Student: The target is a YggU-like protein from Apiospora. Its site is mostly helical, with adjoining loops and a little strand, and the binder is a 65-residue minibinder.

Target sequence: MATRTPLPALSLVRGKSNAPSSLHIRCHVKPGADKVREGILAVSDAAVELCVAAAPRNGESNKAVVQVLSHALQIPKMHLRIVRGLKSRDKTIELSSRLLQTTDEAKLQDAISAIRKRLKDESDP

Starting binder: SVEELRREALRAADRYPSLWADIILLDHKVRAAKSEEEKRRLYEEALVPLREEAKKLKEEEEAAQ

Predicted starting complex, target first:
Amino acid sequence: MATRTPLPALSLVRGKSNAPSSLHIRCHVKPGADKVREGILAVSDAAVELCVAAAPRNGESNKAVVQVLSHALQIPKMHLRIVRGLKSRDKTIELSSRLLQTTDEAKLQDAISAIRKRLKDESDP
Amino acid sequence: SVEELRREALRAADRYPSLWADIILLDHKVRAAKSEEEKRRLYEEALVPLREEAKKLKEEEEAAQ
């Protein structure tokens, strides 16, 4: 059982040769919403649930997902990119390793917790 | 003011992305604080080393031009 633990909503991807880690954010995307309703619906253990207005066409939905996360985390979009699921509702977004330039594992885990909390706060007014 | 201190921290992270992890952790602590005085104290204490690191990064940037 626990050895097949589902991937968490946020997980570190270690860089090569002492390079800083990047962060993967697993999202489940509900397309076709009204523009005013775009945003984070919920943060579960397994995924960040997003609602976007764009039609379920890869380019439009992908752009909207990045915009929602950029706003929630207050970072420029250039630090976010989709690395998996370009044509899927289940997408993985990478937060650039440039933003997490530490190898201290405790500091990294604290930062992940802070990011998760930030995303959850954006989902609950 | 807390908002002025917050804006200073965010500007540093925009200029020097390597500082962002420290700033998100600071923001997390500040959001958990119960009073405006405690929030101000947290920023004031954290900004001393943050300014120092930003000054160091600026000096490295200028030496590399």

How do they meet?

Tutor: Every structure and effect here comes from a computer prediction, not a measurement. The binder mainly uses its second helix, which lies against nonpolar target residues such as I75, L99 and A111 and charged ones such as K107, R118 and D121. Each mutant is made from and compared with the best design so far, the reference.

Student: What is the outcome of W20→F for complex formation?

Tutor: It is predicted to leave complex formation about the same, so the reference stays. Binder W20 rests against the target's hydrophobic I75, L95, L99 and I115. Phenylalanine may be a passable aromatic substitute, but this mutant cannot be placed reliably enough to tell.

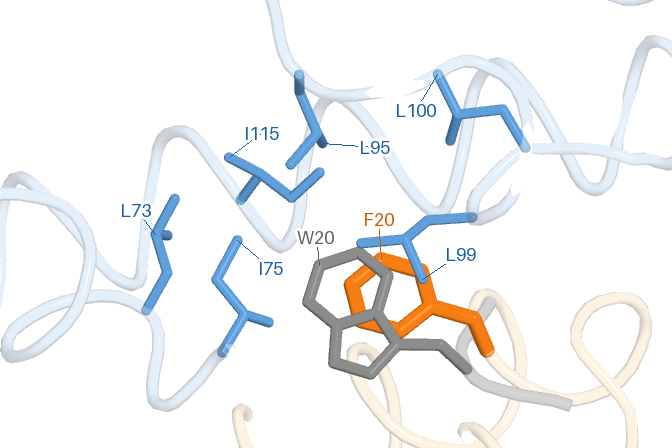
W20→F near target I75, L95, L99 and I115, with the old side chain gray, the new one orange and target residues blue. These views use one predicted model apiece and draw its polar contacts as dashes; a bond that most other predictions lack is treated as absent in the text.

Student: Would the R31→K mutant bind better or worse than the reference?

Tutor: Worse, by prediction. R31, on the binder's second helix, forms a salt bridge with target D121, despite the target's positive R118 nearby. Lysine keeps the charge but may lack the reach; its pose is uncertain.

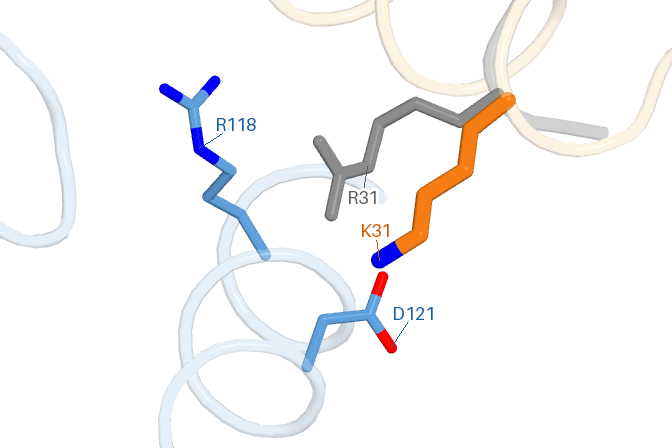
R31→K laid onto the reference pose, beside target R118 and D121.

Student: Does W20→E make the binder less effective?

Tutor: Yes, it is expected to be less effective. No dependable pose emerges, but putting a carboxylate against the hydrophobic patch that tryptophan covered is probably costly.

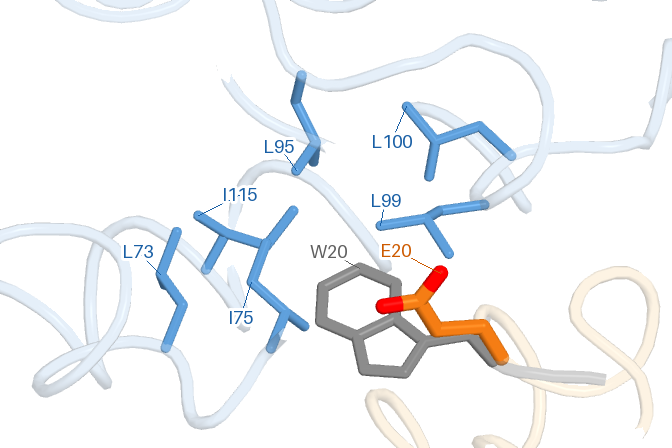
W20→E laid onto the reference pose, near target I75, L95, L99 and I115.

Student: Is H28→R an improvement in binding?

Tutor: No, a predicted regression. H28, also on the second helix, lies against target A114 and K117. Arginine might be repelled by that lysine, though its placement is unresolved.

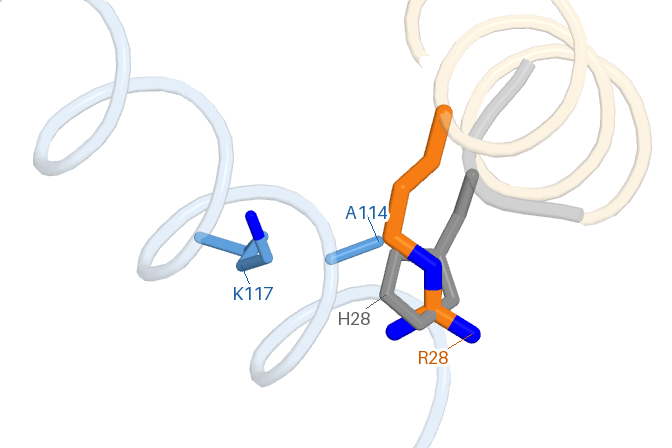
H28→R beside target A114 and K117.

Student: How would you rate D14→N: helps, hurts, or neutral?

Tutor: It helps in the prediction, and this mutant becomes the reference. D14, on the binder's first helix, only grazes target P76, whereas asparagine settles against it. A neutral amide is plausibly easier to hold beside a nonpolar ring than a charge is. Elsewhere, binder S18 loses contact with target Q101.

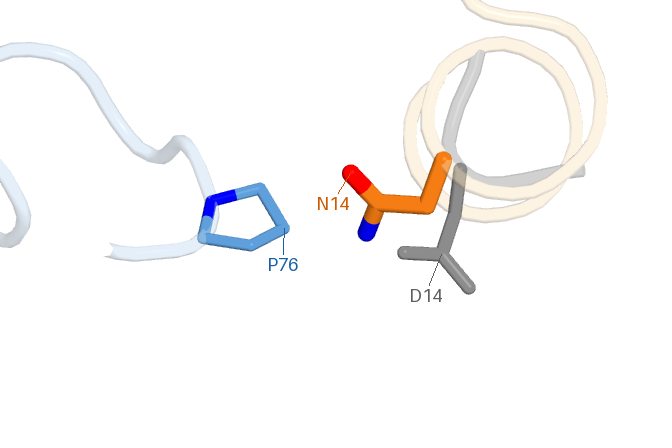
D14→N beside target P76.

Student: What does H28→E do to complex formation?

Tutor: Complex formation is predicted to be disfavoured. Glutamate keeps the contacts with target A114 and K117 and adds a salt bridge to K117, while binder W20 parts from target L95. These contacts do not clearly explain the decline, and they show that an added salt bridge is no guarantee of a gain.

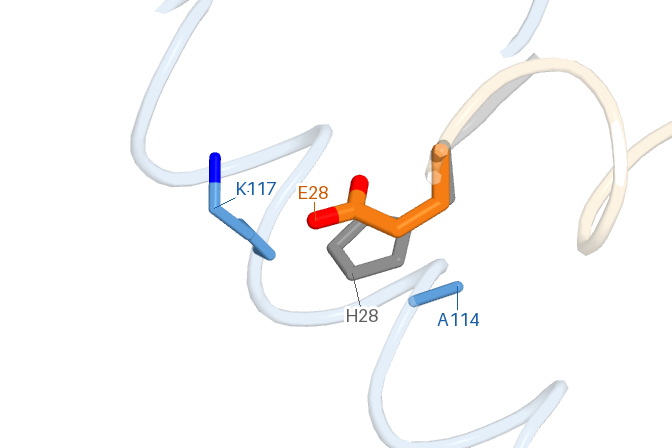
H28→E beside target A114 and K117.

Student: Would A21→F bind better or worse than the reference?

Tutor: Far worse, as modelled. A21, on the binder's second helix, only brushes target L99 and K107. A rigid phenyl ring may not fit the space between the proteins, although there is no trustworthy pose to confirm that.

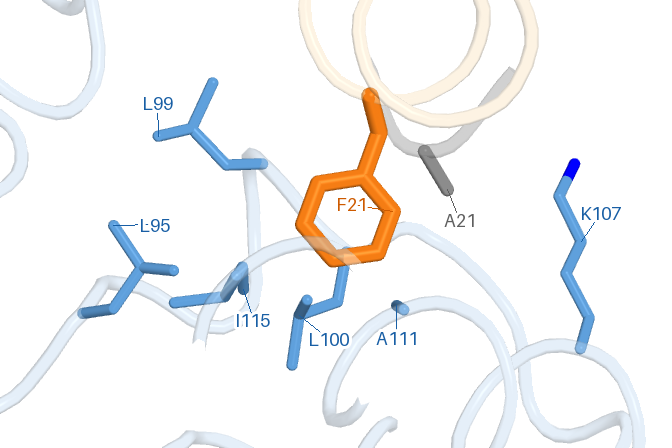
A21→F near target L99, L100, K107 and A111.

Student: Does L25→F render the binder less effective?

Tutor: Yes, it is predicted to be much less effective. Binder L25, a helical turn beyond position 21, nestles against target K107, D110 and A111. The mutant's arrangement is uncertain, but a flat ring may suit that surface less well than branched leucine.

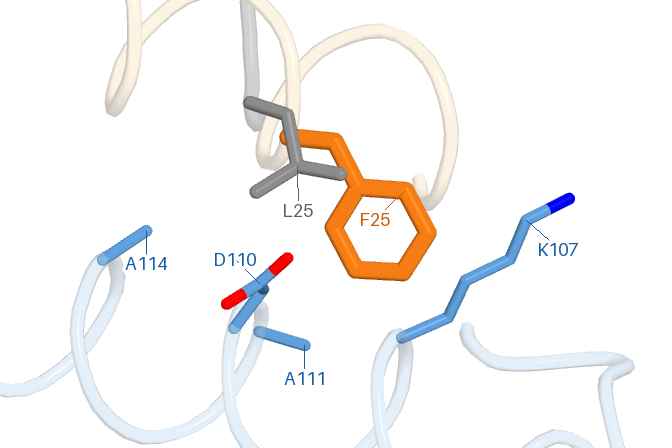
L25→F near target K107, D110, A111 and A114.

Student: Does A21→I represent an improvement?

Tutor: Yes, a large predicted improvement, and it joins N14 in the reference. Where alanine hardly reached the target, isoleucine sits against its L100, T102, K107 and A111. It seems to fill room that alanine left empty. Since phenylalanine did badly here, size and shape probably matter as well as hydrophobicity.

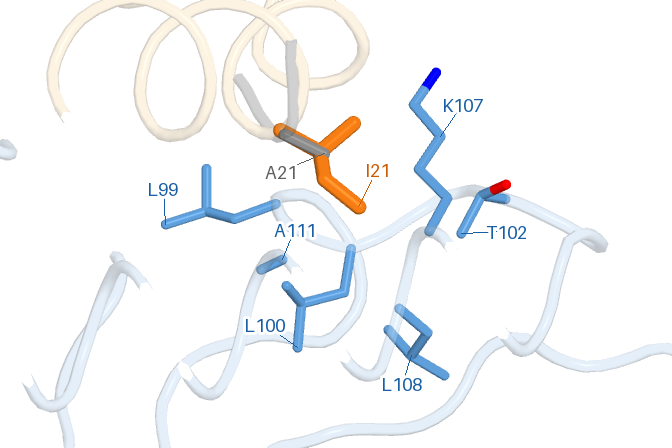
A21→I among target L100, T102, K107 and A111.

Student: On this new reference, does R31→K help, hurt, or make no difference?

Tutor: It again hurts predicted binding. Binder R31 now leans on target R118 and forms salt bridges with D121 and E122. Lysine loses these interactions yet stays near the positive charge of R118. Arginine's broad guanidinium group appears to offer something that charge alone does not.

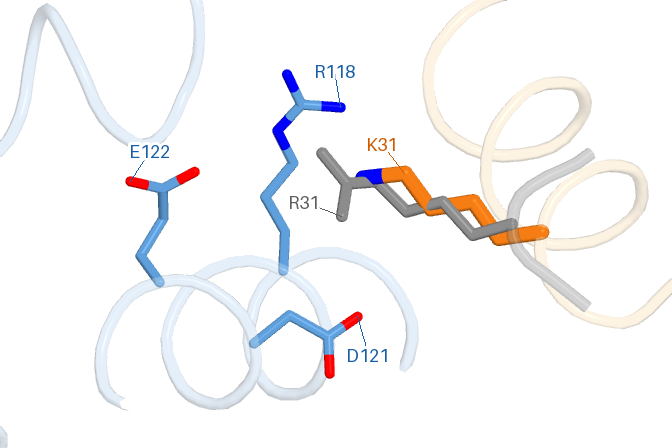
R31→K beside target R118, D121 and E122.

Student: What outcome do you predict for I24→R?

Tutor: Complex formation is predicted to be strongly disfavoured. I24, on the binder's second helix, contacts target A114. Arginine instead hydrogen-bonds to the backbone of target L73 and comes close to target R118, while binder W20 loses target L95. Charge repulsion and lost nonpolar packing probably outweigh the new bond.

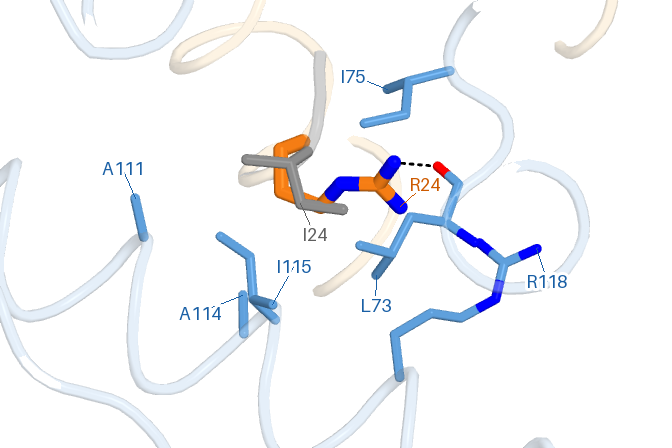
I24→R near target L73, A114 and R118.

Student: Would the W20→I mutant bind better or worse?

Tutor: It is computed to bind far worse than the reference. Its position on the target is unclear, but isoleucine may be too short to span target I75, L95, L99 and I115 as tryptophan does.

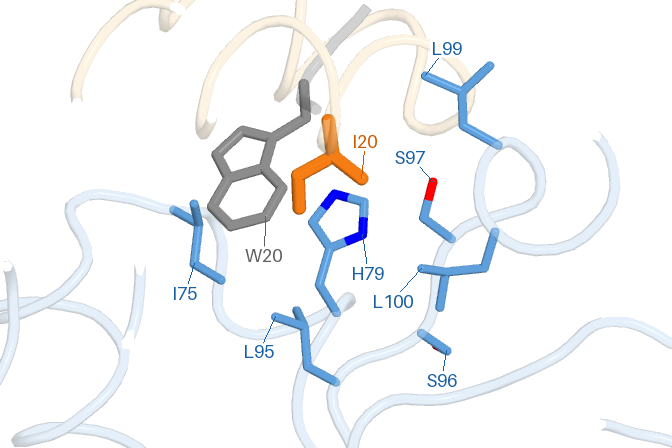
W20→I near target I75, H79, L95 and L99.

Student: Does R31→W leave the binder less effective?

Tutor: Yes, far less effective in the prediction. Tryptophan lies against target K117 but gives up the salt bridges to D121 and E122, and binder R6 ends up near the like-charged target R118. The new packing seems a poor exchange for the charge pairing.

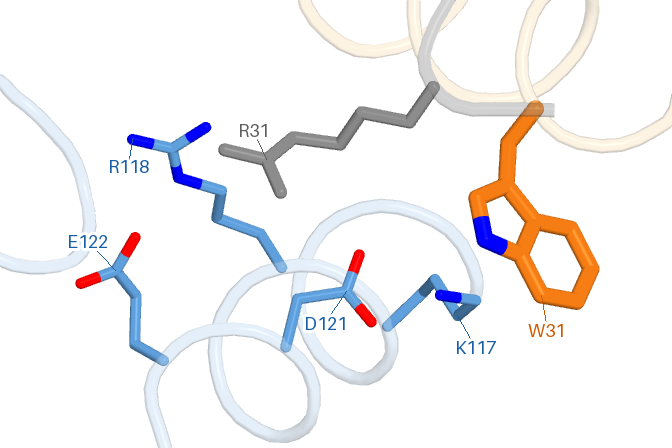
R31→W beside target K117, R118, D121 and E122.

Student: Is L25→Y an improvement?

Tutor: No, a large computed regression. Tyrosine keeps target D110 but loses K107 and A111. Binder I21 gains a backbone hydrogen bond with target L99, and binder I24 reaches target A111 and I115, but binder W20 loses target L95 and I115. This suggests that a bulky ring at position 25 shifts how the helix sits.

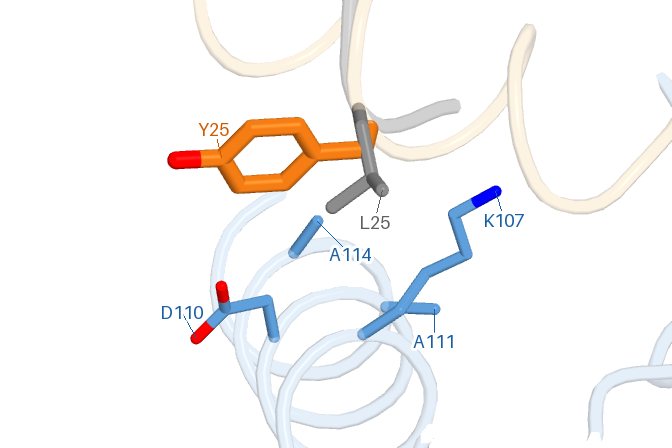
L25→Y near target K107, D110, A111 and A114.

Student: Rate R31→L: helps, hurts, or neutral?

Tutor: It is predicted to hurt badly. Leucine only skims target D121 and cannot form arginine's salt bridges, which is the likely cost. Elsewhere, binder S18 meets target Q101 and binder I24 meets target I115, while binder W20 trades target L95 and I115 for P76.

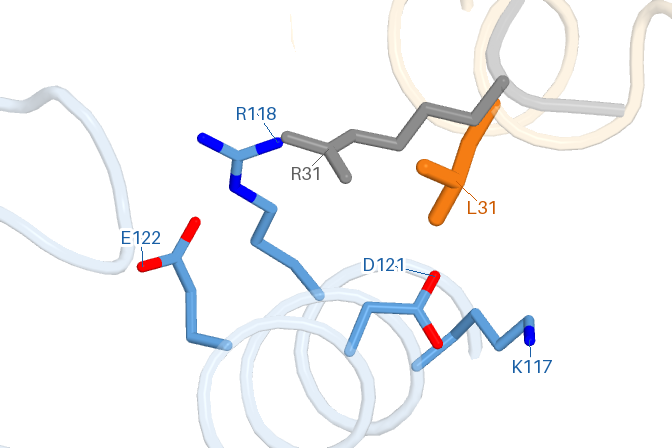
R31→L beside target K117, R118, D121 and E122.

Student: How does I23→Y affect complex formation?

Tutor: Complex formation is predicted to be favoured, so the reference now carries Y23 with N14 and I21. I23, on the binder's second helix, has no consistent contact with the target, and tyrosine only just reaches target R118. Binder N14 gains a hydrogen bond to the backbone of target Q74, while binder W20 loses target L95. The benefit may be indirect; the contacts leave its cause open.

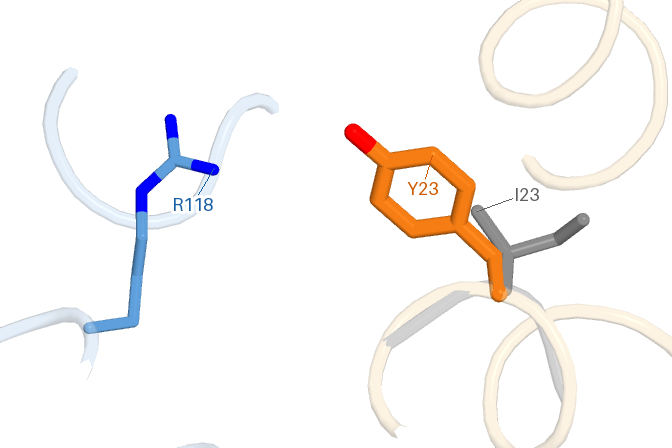
I23→Y beside target R118.

Student: Would P17→Y bind better or worse than that reference?

Tutor: Far worse, the prediction says. P17, near the start of the binder's second helix, rests on target H79 and R98. Tyrosine keeps those and adds target L99, so the contacts do not account for the drop. Proline's constrained backbone may help set up the helix.

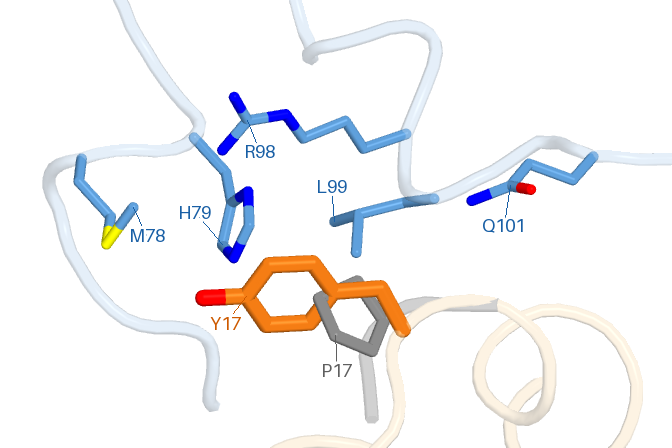
P17→Y near target H79, R98 and L99.

Student: Does W20→M make the binder less effective?

Tutor: Yes, it is expected to be much less effective. Methionine retains target I75 and L99 but loses I115. Binder N14 also loses its hydrogen bond to target Q74, binder I21 leaves target L100, and binder I24 moves from target A114 to A111. A flexible chain may brace this region less well than an aromatic ring.

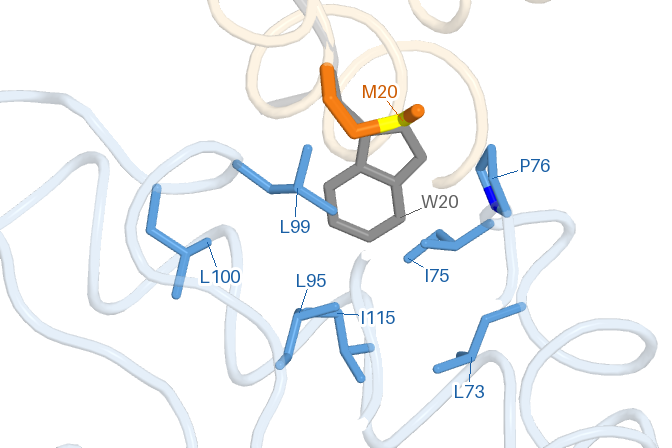
W20→M near target I75, L99 and I115.

Student: Which design is best overall?

Tutor: The one with the replacements D14→N/A21→I/I23→Y. It is predicted to bind far better than the start, and its interface is modelled with confidence.

Final binder: SVEELRREALRAANRYPSLWIDYILLDHKVRAAKSEEEKRRLYEEALVPLREEAKKLKEEEEAAQ

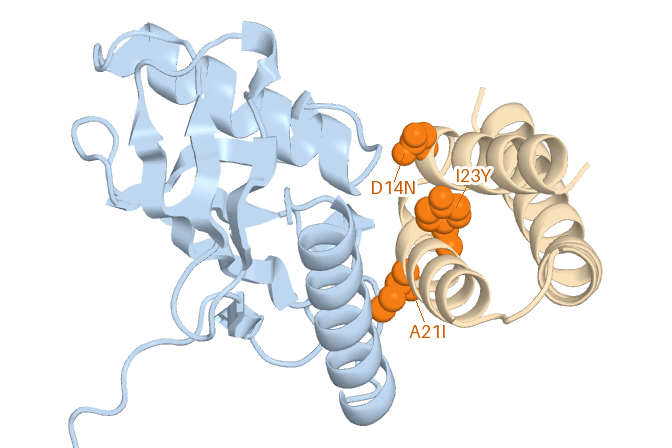
The whole final complex, with the target pale blue, the binder pale orange and the side chains from D14→N/A21→I/I23→Y as orange spheres.

Student: So what does this target want from a binder?

Tutor: The predictions favour closely fitted nonpolar side chains along the binder's second helix. That means proline at 17 against target H79 and R98, an aromatic ring at 20 over target I75, L99 and I115, and branched aliphatic residues at 21, 24 and 25 along the target surface around K107, A111 and A114. Isoleucine at 21 gives the largest predicted gain.

Around that core, the favoured design pairs binder D22 with target K107 and binder D27 with target R118, though neither is varied here, and binder R31 with target D121 and E122. The predictions also prefer neutral asparagine at 14, tyrosine at 23 and histidine at 28.

They argue against glutamate or a non-aromatic hydrophobic residue at 20, aromatic rings at 17, 21 or 25, arginine at 24, arginine or glutamate at 28, and any of the tried substitutes for arginine at 31, even lysine.